# Designing a minibinder for CoA transferase subunit A

The target is CoA transferase subunit A from an Acidobacteriota bacterium.

Target sequence: MANKVKTVTEIVQSIPNGSHIALGGFAINRCNIVVSHELIRQQKKDLTLSQGVVGLDTDLLVGAGLVKRCIMGGGSLDRFGPVHCINRARETQPGWSHDYSSLTICLKYLAGALGISFIPTKCLLSSETLERLEKFAPQDIKRMECPFTGEEYLLLRALTPDISFVNVQIADREGNSQI

Starting binder sequence: SSFDDDDFSIDFIEDKENGSIIIVIMKKNKDVSPVNLVYIDEDEDDDDYRVDIFYVIRRKSDGEIRTIPIVIKFDEDGDDFSYYFYDDDDDDFS

Predicted complex (target, then binder):
Amino acid sequence: MANKVKTVTEIVQSIPNGSHIALGGFAINRCNIVVSHELIRQQKKDLTLSQGVVGLDTDLLVGAGLVKRCIMGGGSLDRFGPVHCINRARETQPGWSHDYSSLTICLKYLAGALGISFIPTKCLLSSETLERLEKFAPQDIKRMECPFTGEEYLLLRALTPDISFVNVQIADREGNSQI
Amino acid sequence: SSFDDDDFSIDFIEDKENGSIIIVIMKKNKDVSPVNLVYIDEDEDDDDYRVDIFYVIRRKSDGEIRTIPIVIKFDEDGDDFSYYFYDDDDDDFS
């Protein structure tokens, strides 16, 4: 039987520069620190990151200068501990981050899985989030009138990551995790 | 694991130092983008094991949408795990 348990070194070695990496997935947003450290050690550059709720794993990569673009659920974000590098990048580089909501990030991932180029939603219409996205990410969203009802929709372009890392916590109810 | 696919791979990184397992979903084919949309179900009835179930949704080349359940079983203390893939491409209609 093929062994599906791999080292972080061999997985990261296979990742080209410029890759789109999804961190944490939809259901669990746990930090993938070991992955971030290895990406830094191997100097994987020009990354596009997508993440529903950003954490320390993303912040480390931003601080190392490896992240070209961050696609995140900004509409649902308050600051999560010390994400100083992300906050600095957002403040000093307008448009470096494309800020959605966590729900709309999940819809974009669903479109990618279904092999469709976009998914319609009624979320974000008439929002400041949409105004920012129209300015900084005009190729990834469009407005459309529904051909059946005439009501307005926002079309969200699919997210199609090259690689996804999903963290699963091992800890039992007595906290036997080893740190 | 009996899973074998030309379009993507599913692998695991064991991160014992931080008490976690990392599921790795990697695209092998630029024309296919499996989504990392994963649903976790921790309410299994097995008192001897904790079971987490994840779903990878993908579109096959024939246009059909498939789900791939990834079942991870932890022992009672969380010291070990085993995994299982259910490949819904196993169609025995004839």
């Amino acid at each position: 039987m093929a062994n599906k348990v791999k080292t972080v070194t061999e997985i990261v070695q296979s990742i080209p520069n410029g890759s789109h990496i999804a961190l944490g997935g939809f259901a669990i947003n746990r930090c993938n620190i070991v992955v971030s450290h290895e990406l830094i050690r191997q100097q994987k550059k020009d990354l596009t990151l997508s993440q529903g709720v950003v954490g320390l794993d993303t912040d480390l990569l931003v601080g190392a200068g490896l992240v070209k673009r961050c696609i995140m659920g900004g509409g649902s974000l308050d600051r999560f501990g010390p994400v100083h590098c992300i906050n600095r990048a957002r403040e000093t580089q307008p448009g470096w981050s494309h800020d959605y909501s966590s729900l709309t990030i999940c819809l974009k991932y669903l479109a990618g899985a279904l092999g469709i180029s976009f998914i319609p939603t009624k979320c974000l219409l008439s929002s400041e989030t949409l105004e920012r996205l129209e300015k900084f990410a005009p190729q990834d969203i469009k407005r459309m009138e529904c051909p059946f009802t005439g009501e307005e929709y926002l079309l969200l372009r699919a997210l199609t990551p090259d690689i996804s890392f999903v963290n699963v916590q091992i800890a039992d109810r007595e906290g036997n995790s080893q740190i | 694991s009996s899973f074998d696919d030309d379009d993507f791979s599913i692998d695991f990184i064991e991160d014992k130092e931080n008490g976690s397992i990392i599921i790795v979903i990697m695209k092998k084919n630029k024309d296919v983008s499996p989504v990392n949309l994963v649903y976790i179900d921790e309410d299994e009835d097995d008192d001897d094991y904790r079971v987490d179930i994840f779903y990878v949704i993908r579109r096959k080349s024939d246009g059909e949408i498939r789900t791939i359940p990834i079942v991870i079983k932890f022992d009672e203390d969380g010291d070990d795990f085993s995994y299982y893939f259910y490949d819904d491409d196993d169609d025995d209609f004839s």

All structures and binding effects described here are computed by a model, not measured in a laboratory.

## 1. R58Y

What does R58Y, on the binder's fourth strand, do to the starting design?

Prediction: Computed binding is essentially unchanged. Arginine and tyrosine both only graze target A113, so the swap adds nothing evident to the interface. The starting design remains the template, the best design so far and the one that receives the next mutations.

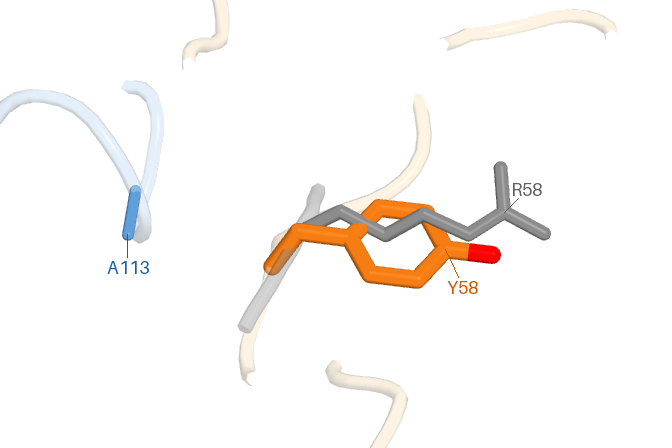
R58Y beside target A113, with the old side chain in gray, the new one in orange and target residues in blue. Dashes in these pictures mark polar contacts in a single prediction; only those that persist from model to model count as bonds in the text.

## 2. I13R, N18Q, N36D, Y39F

How does the template respond to I13R, N18Q, N36D and Y39F together?

Prediction: Predicted affinity falls, and the template stays. Binder I13 rests against target V8 and I11, whereas arginine meets T7 and V8, leaving I11. Nearby, binder I10 and D11 lose their hydrogen bond and salt bridge to target K4. Binder D36 contacts target V166, while positions 18 and 39 remain marginal. A charge on a hydrophobic patch may unsettle the first strand, though no mutation is isolated.

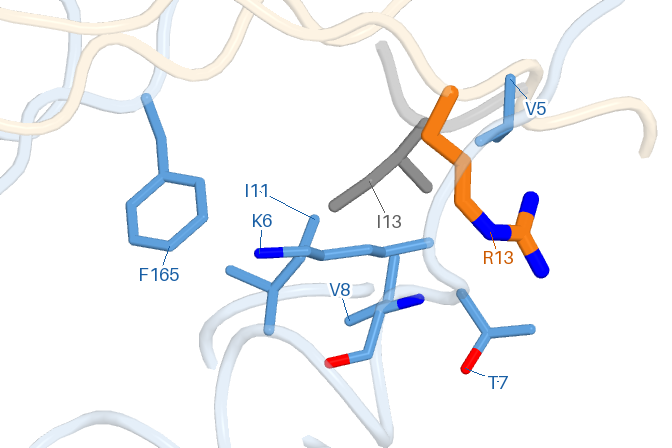
I13R with target V5, K6, T7, V8, I11 and F165.

## 3. N36V

What happens with N36V alone, on the third strand?

Prediction: The mutant performs about like the template in silico and is not kept. Asparagine brushes target F26, Y109 and V166, and valine brushes F26, A27 and V166. Valine suits a strand, but makes no firm contact here.

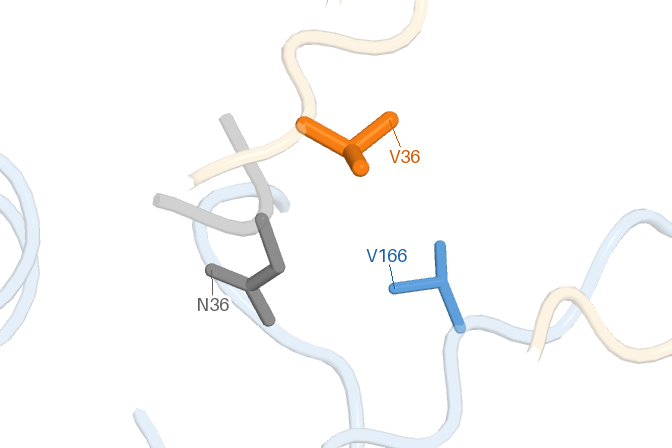
N36V near target V166, with the old binder superimposed on the new pose.

## 4. I22T, N36V, D52F, G78K

What if N36V comes with I22T, D52F and G78K?

Prediction: Predicted affinity rises, and this mutant becomes the template. Binder T22 keeps isoleucine's contact with target F165, and its hydroxyl adds a hydrogen bond to target N167. Binder D52 only skims target V168, but F52 lies against target I170, replacing a charge with a ring beside a hydrophobic side chain. Binder V36 settles against target V166, and K78 makes no lasting contact.

Binder G19 and F74 also reach target A171, and F81 reaches I170, although a few contacts elsewhere disappear. Positions 22 and 52 are plausible contributors, but the gain belongs to the group.

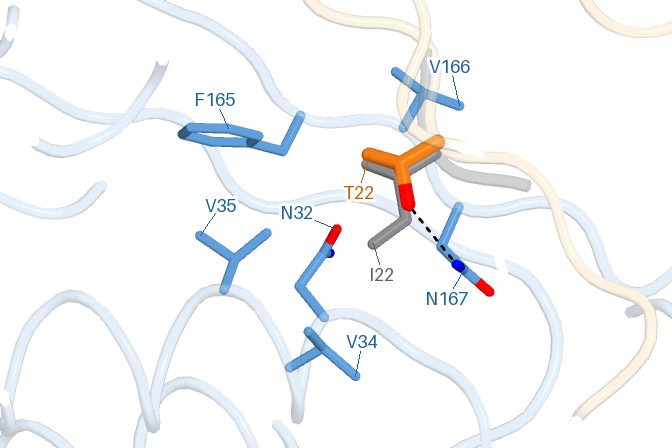
I22T with target N32, V34, V35, F165, V166 and N167.

## 5. F74I

What is the effect of F74I, on the fifth strand?

Prediction: Predicted affinity holds steady, so the template keeps F74. The ring covers target I170 and A171, while the smaller isoleucine touches only I170. Binder E14 and F81 lose contacts, and Y83 gains some with target K4. These changes may offset one another.

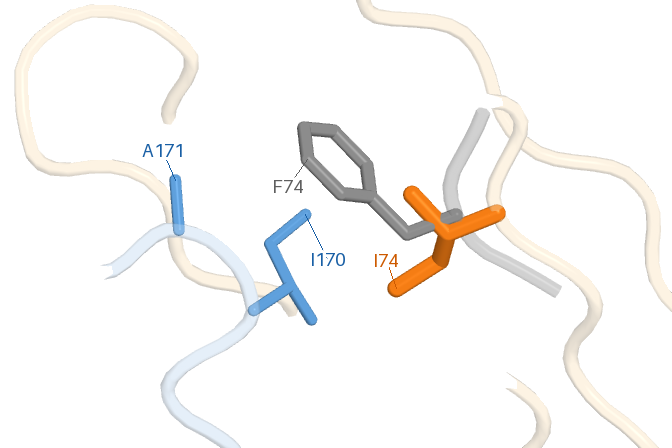
F74I beside target I170 and A171.

## 6. F85M

How does F85M, on the sixth strand, compare?

Prediction: No real change in affinity is expected, and the template stands. Binder F85 leans on target M1, while methionine finds no stable partner. This contact at the end of the target chain appears dispensable.

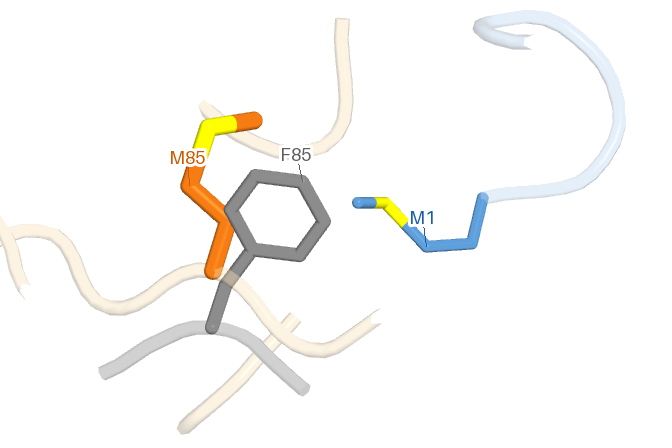
F85M near target M1.

## 7. F12W, S20K, I25Y, S33W

What follows from combining F12W, S20K, I25Y and S33W?

Prediction: Computed binding goes down sharply, so the mutant is discarded. Binder S33 hydrogen-bonds to the backbone of target G112, A113 and P161. Tryptophan gives up these bonds and lies against target G115, I116 and S117, while binder R59 and I65 lose their hold on target L114. Binder K20 loses serine's bond to target N167 and brings a positive charge near target R30.

Binder W12 and Y25 keep their backbone pairing. Crowding at 33 and repulsion at 20 are reasonable suspects, though their shares are unknown.

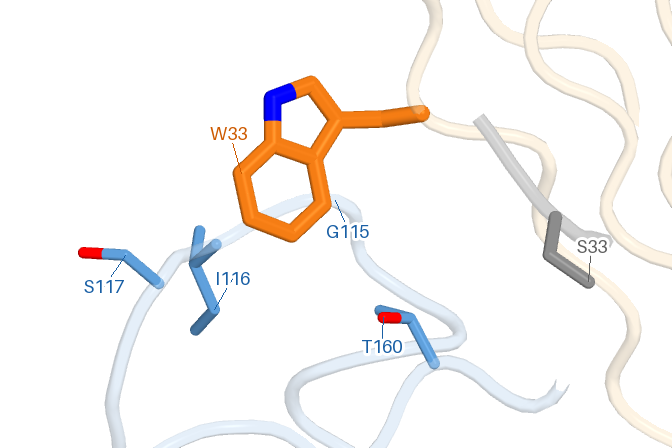
S33W with target G115, I116, S117 and T160, with the old binder superimposed on the new pose.

## 8. I21L, D31S, R59N, Y83R

How does a mutant with I21L, D31S, R59N and Y83R fare?

Prediction: It underperforms the template in silico and is dropped. Binder L21 still pairs with the backbone of target V168 but loses isoleucine's contact with I170. Binder N59 retains target G115 but lacks arginine's backbone bond to A113 and contact with L114. Binder R83 no longer sits against target M1 and V5, and S31 loses only faint contacts. Thinner hydrophobic coverage at several sites may explain the decline.

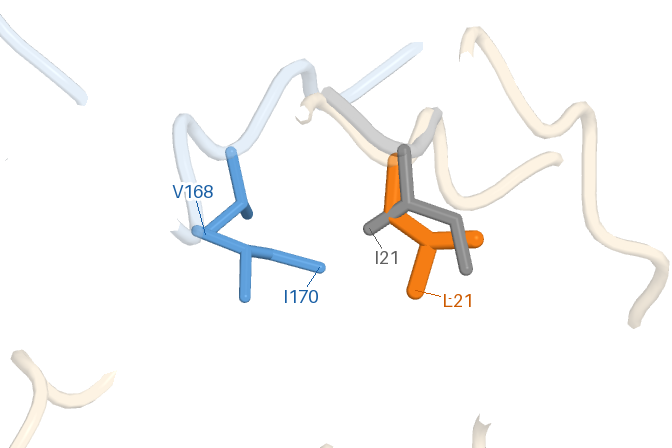
I21L beside target V168 and I170.

## 9. N18Q

What does N18Q do alone, in the loop before the second strand?

Prediction: Computed binding stays level, and the template is retained. Both residues hydrogen-bond to target Q169 through their own backbone, which is probably why an extra methylene in the side chain matters little.

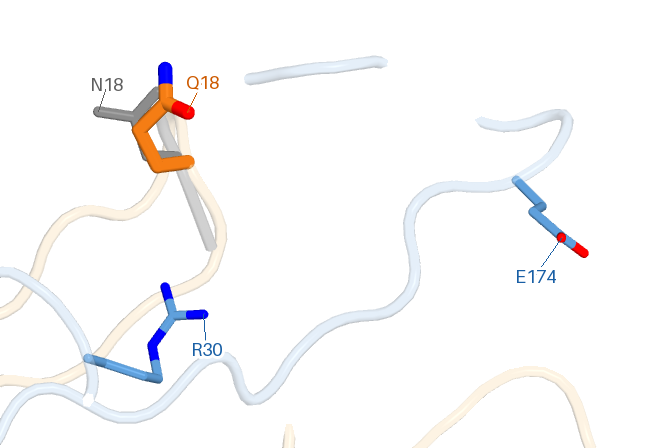
N18Q with target R30 and E174.

## 10. T22Y, K27H, D31S, Y83I

What is the result of T22Y, K27H, D31S and Y83I?

Prediction: The mutant is predicted to bind more weakly and is set aside. Binder Y22 touches more of the target and bonds to the backbone of N32, but loses threonine's hydrogen bond to N167. Binder H27 gains a bond to target S164 but loses lysine's salt bridge with D162, as fits a mostly uncharged residue. Binder S33 loses bonds to target A113 and P161, and S31 and I83 make only glancing contacts. The added surface apparently fails to make up for what is lost.

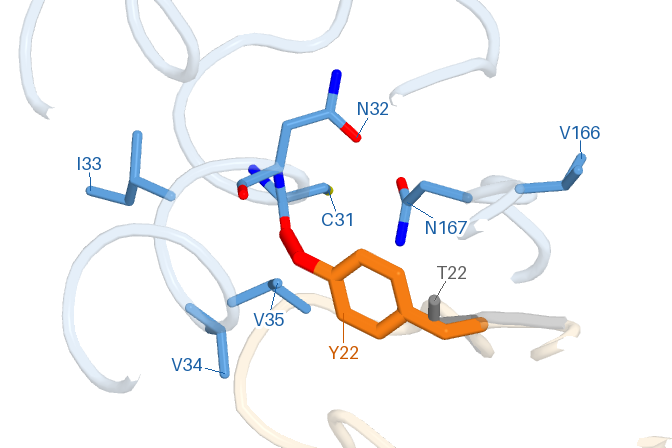
T22Y with target C31, N32, I33, V34, V35, V166 and N167.

## 11. F12W, K30V, F54W, F74M

Where do F12W, K30V, F54W and F74M take the design?

Prediction: Predicted affinity falls steeply, and the template is unchanged. The binder shifts on the target. Binder W12 keeps phenylalanine's contacts with target K4 and K6, and W54 adds target V166 to V168. Binder M74 loses target I170 and A171, while V30 loses a faint touch on T160. The larger rings may displace the binder, but the contacts do not identify a single cause.

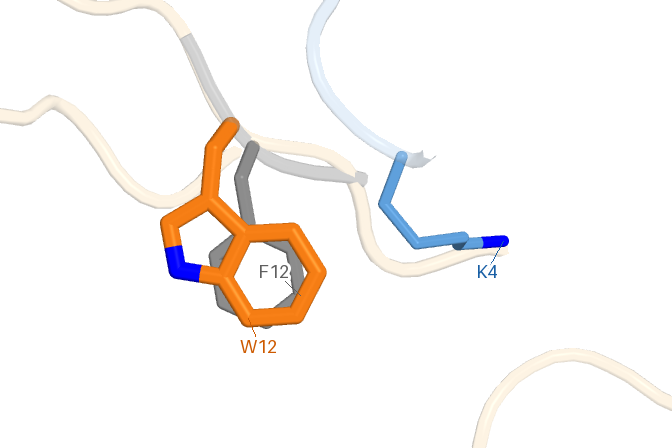
F12W beside target K4.

## 12. F12V, S20P, F54A, Y83S

What do F12V, S20P, F54A and Y83S do together?

Prediction: These mutations are expected to reduce affinity greatly and are not kept. The model cannot place the binder reliably, so new contacts cannot be described. In the template, binder F12, F54 and Y83 rest on target K4, V168 and M1/V5, respectively, and S20 bonds to target N167. Stripping away the rings could weaken both fold and interface, and proline, lacking a backbone NH, could disrupt the second strand.

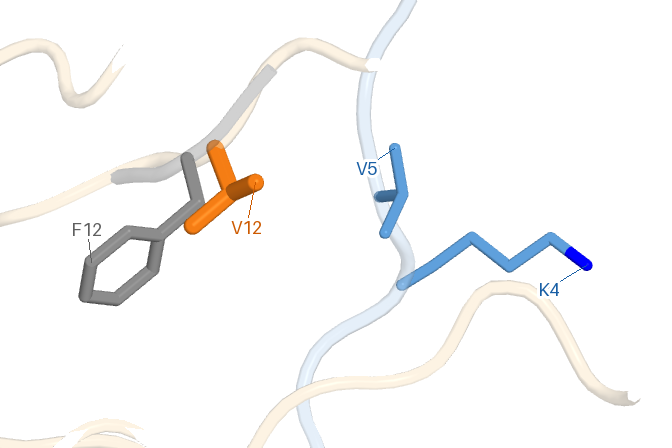
F12V with target K4 and V5.

## 13. F3Y, I25L, I57L

How do F3Y, I25L and I57L affect the design?

Prediction: The mutant outperforms the template in silico and replaces it. Binder I57 only skims target A113, whereas leucine, which branches farther from the backbone, fits against it. Binder L25 keeps isoleucine's backbone pairing with target S164, and position 3 has no lasting target contact either way. A closer hydrophobic fit at 57 is a possible explanation, but it is not tested alone.

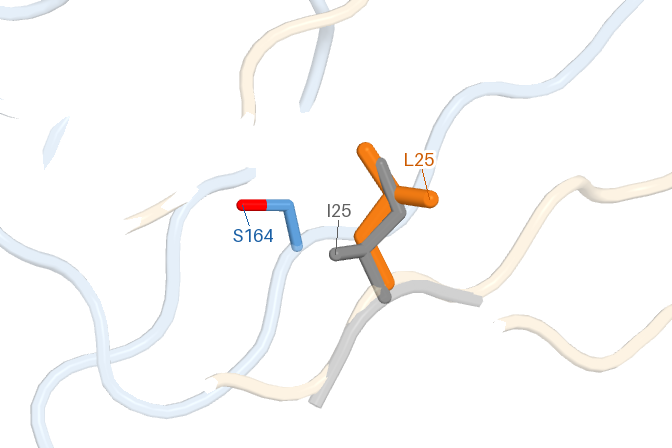
I25L beside target S164.

## 14. S33N

What does S33N do, in the loop before the third strand?

Prediction: Computed binding drops a long way, so the template keeps serine. Asparagine preserves the bonds to target G112, A113 and P161 but loses the one to the backbone of T160. Binder V36 also loses its backbone pairing with target F26, and binder K27 and Y39 lose contact with target P161 and I28, respectively. This single mutation, consistent with the earlier tryptophan mutant, suggests little room for anything larger than serine.

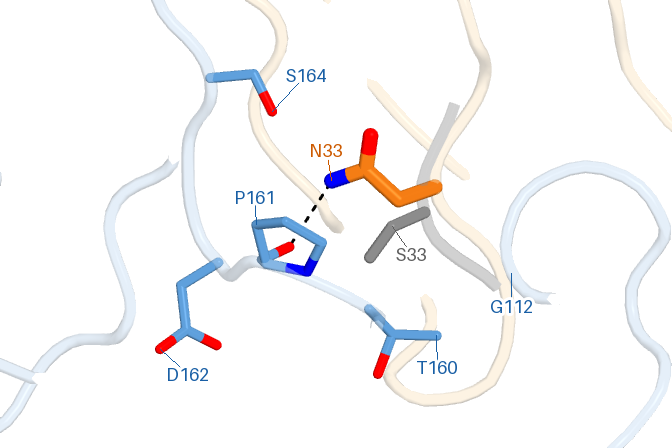
S33N with target G112, T160, P161, D162 and S164.

## 15. I10N, V32M, R50N

What comes of I10N, V32M and R50N?

Prediction: The mutant is predicted to bind much more weakly and is not adopted. Binder N10 keeps its backbone bond to target K4, although D11 loses its salt bridge there. The shorter N50 lacks arginine's hydrogen bond to the backbone of target I170. Binder M32 presses against target A113 and G115, which valine only grazes, while binder R59 loses A113 and L114. Methionine may crowd out R59, though the other mutations could contribute.

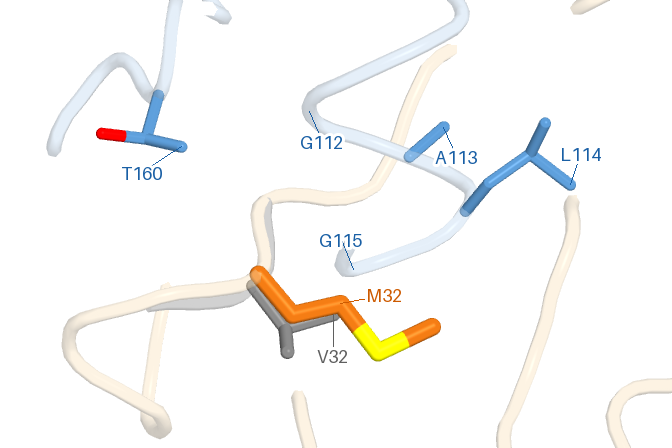
V32M with target G112, A113, L114, G115 and T160.

## 16. R58H

How does R58H compare with the template?

Prediction: Computed binding goes up, and the template now carries H58. Histidine, like arginine, only brushes target A113. Elsewhere, binder T22 gains a hydrogen bond to target N32, V32 meets G115 and F54 meets I170, while binder D11 and S20 lose their bonds to target K4 and N167. The benefit seems indirect, and the local contacts do not explain why histidine helps when tyrosine, on an earlier template, does not.

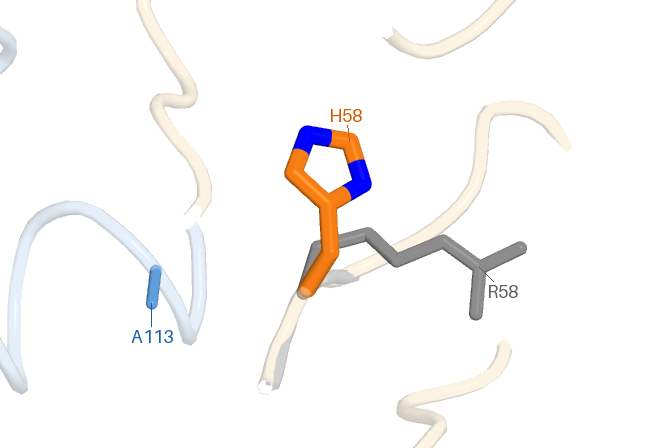
R58H beside target A113.

## 17. K16S, E17D, L57R, H58L

What happens with K16S, E17D, L57R and H58L?

Prediction: Predicted affinity falls, and the template stays. Binder L57 nestles against target A113 and L114, a nonpolar surface that arginine hardly reaches. Binder S16 loses the backbone bond that K16 makes to target R173, and D17 loses a faint contact there. Binder L58 remains peripheral. Binder D11 and S20 regain their bonds, but V32 and S33 lose contacts with target G115 and G112. Charge at 57 may loosen this region, though the mutations are not separated.

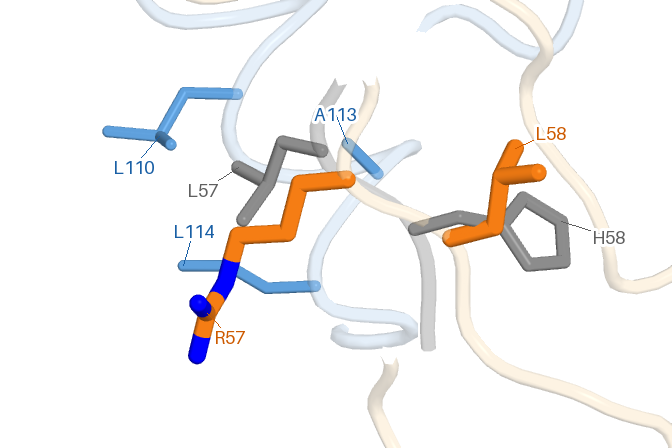
L57R and H58L with target L110, A113 and L114.

## The final design

The best design is mutant 16, which carries F3Y, I22T, I25L, N36V, D52F, I57L, R58H and G78K. It far outperforms the starting design in silico, and its interface is modelled with confidence.

Final binder sequence: SSYDDDDFSIDFIEDKENGSITIVLMKKNKDVSPVVLVYIDEDEDDDDYRVFIFYVLHRKSDGEIRTIPIVIKFDEDKDDFSYYFYDDDDDDFS

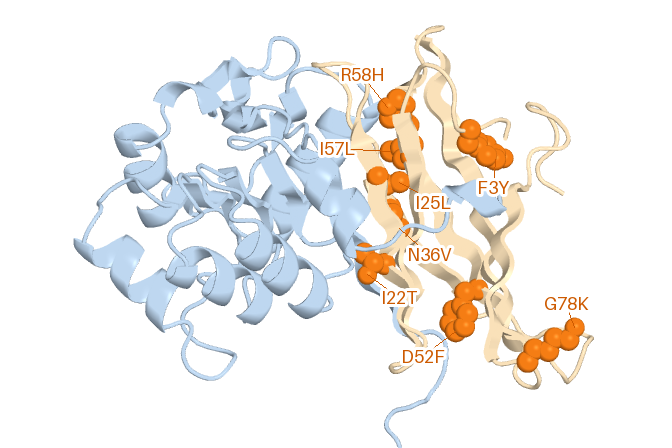
The final complex, with the target in pale blue, the binder in pale orange and side chains that differ from the start as orange spheres.

## What the target wants

The predictions favor a binder that pairs strand to strand with the target. Binder G19, I21, I23, L25 and K27 bond to the backbone from target A171 to D162, while binder F12 pairs with target K4 and K6, and V36 with F26.

Around this framework, they favor hydrophobic side chains of moderate size: binder I13 and V24 at target I11; I21, F52, F54, F74 and F81 around target I170; and L57 and I65 at target L114. Isoleucine is tolerated at 74. The favored polar residues are threonine at 22 for target N32 and N167, lysine at 27 for target D162, and arginine at 50 and 59 beside target I170 and A113. Histidine is preferred at 58, for unclear reasons.

The clearest warning is against enlarging binder S33. Evidence from combined mutations also argues against charge at 13 or 57, lysine or proline at 20, bulk at 22 or 32, and replacing the rings at 12, 54 and 83. Extra contact alone does not ensure higher predicted affinity, especially when existing hydrogen bonds are lost with it.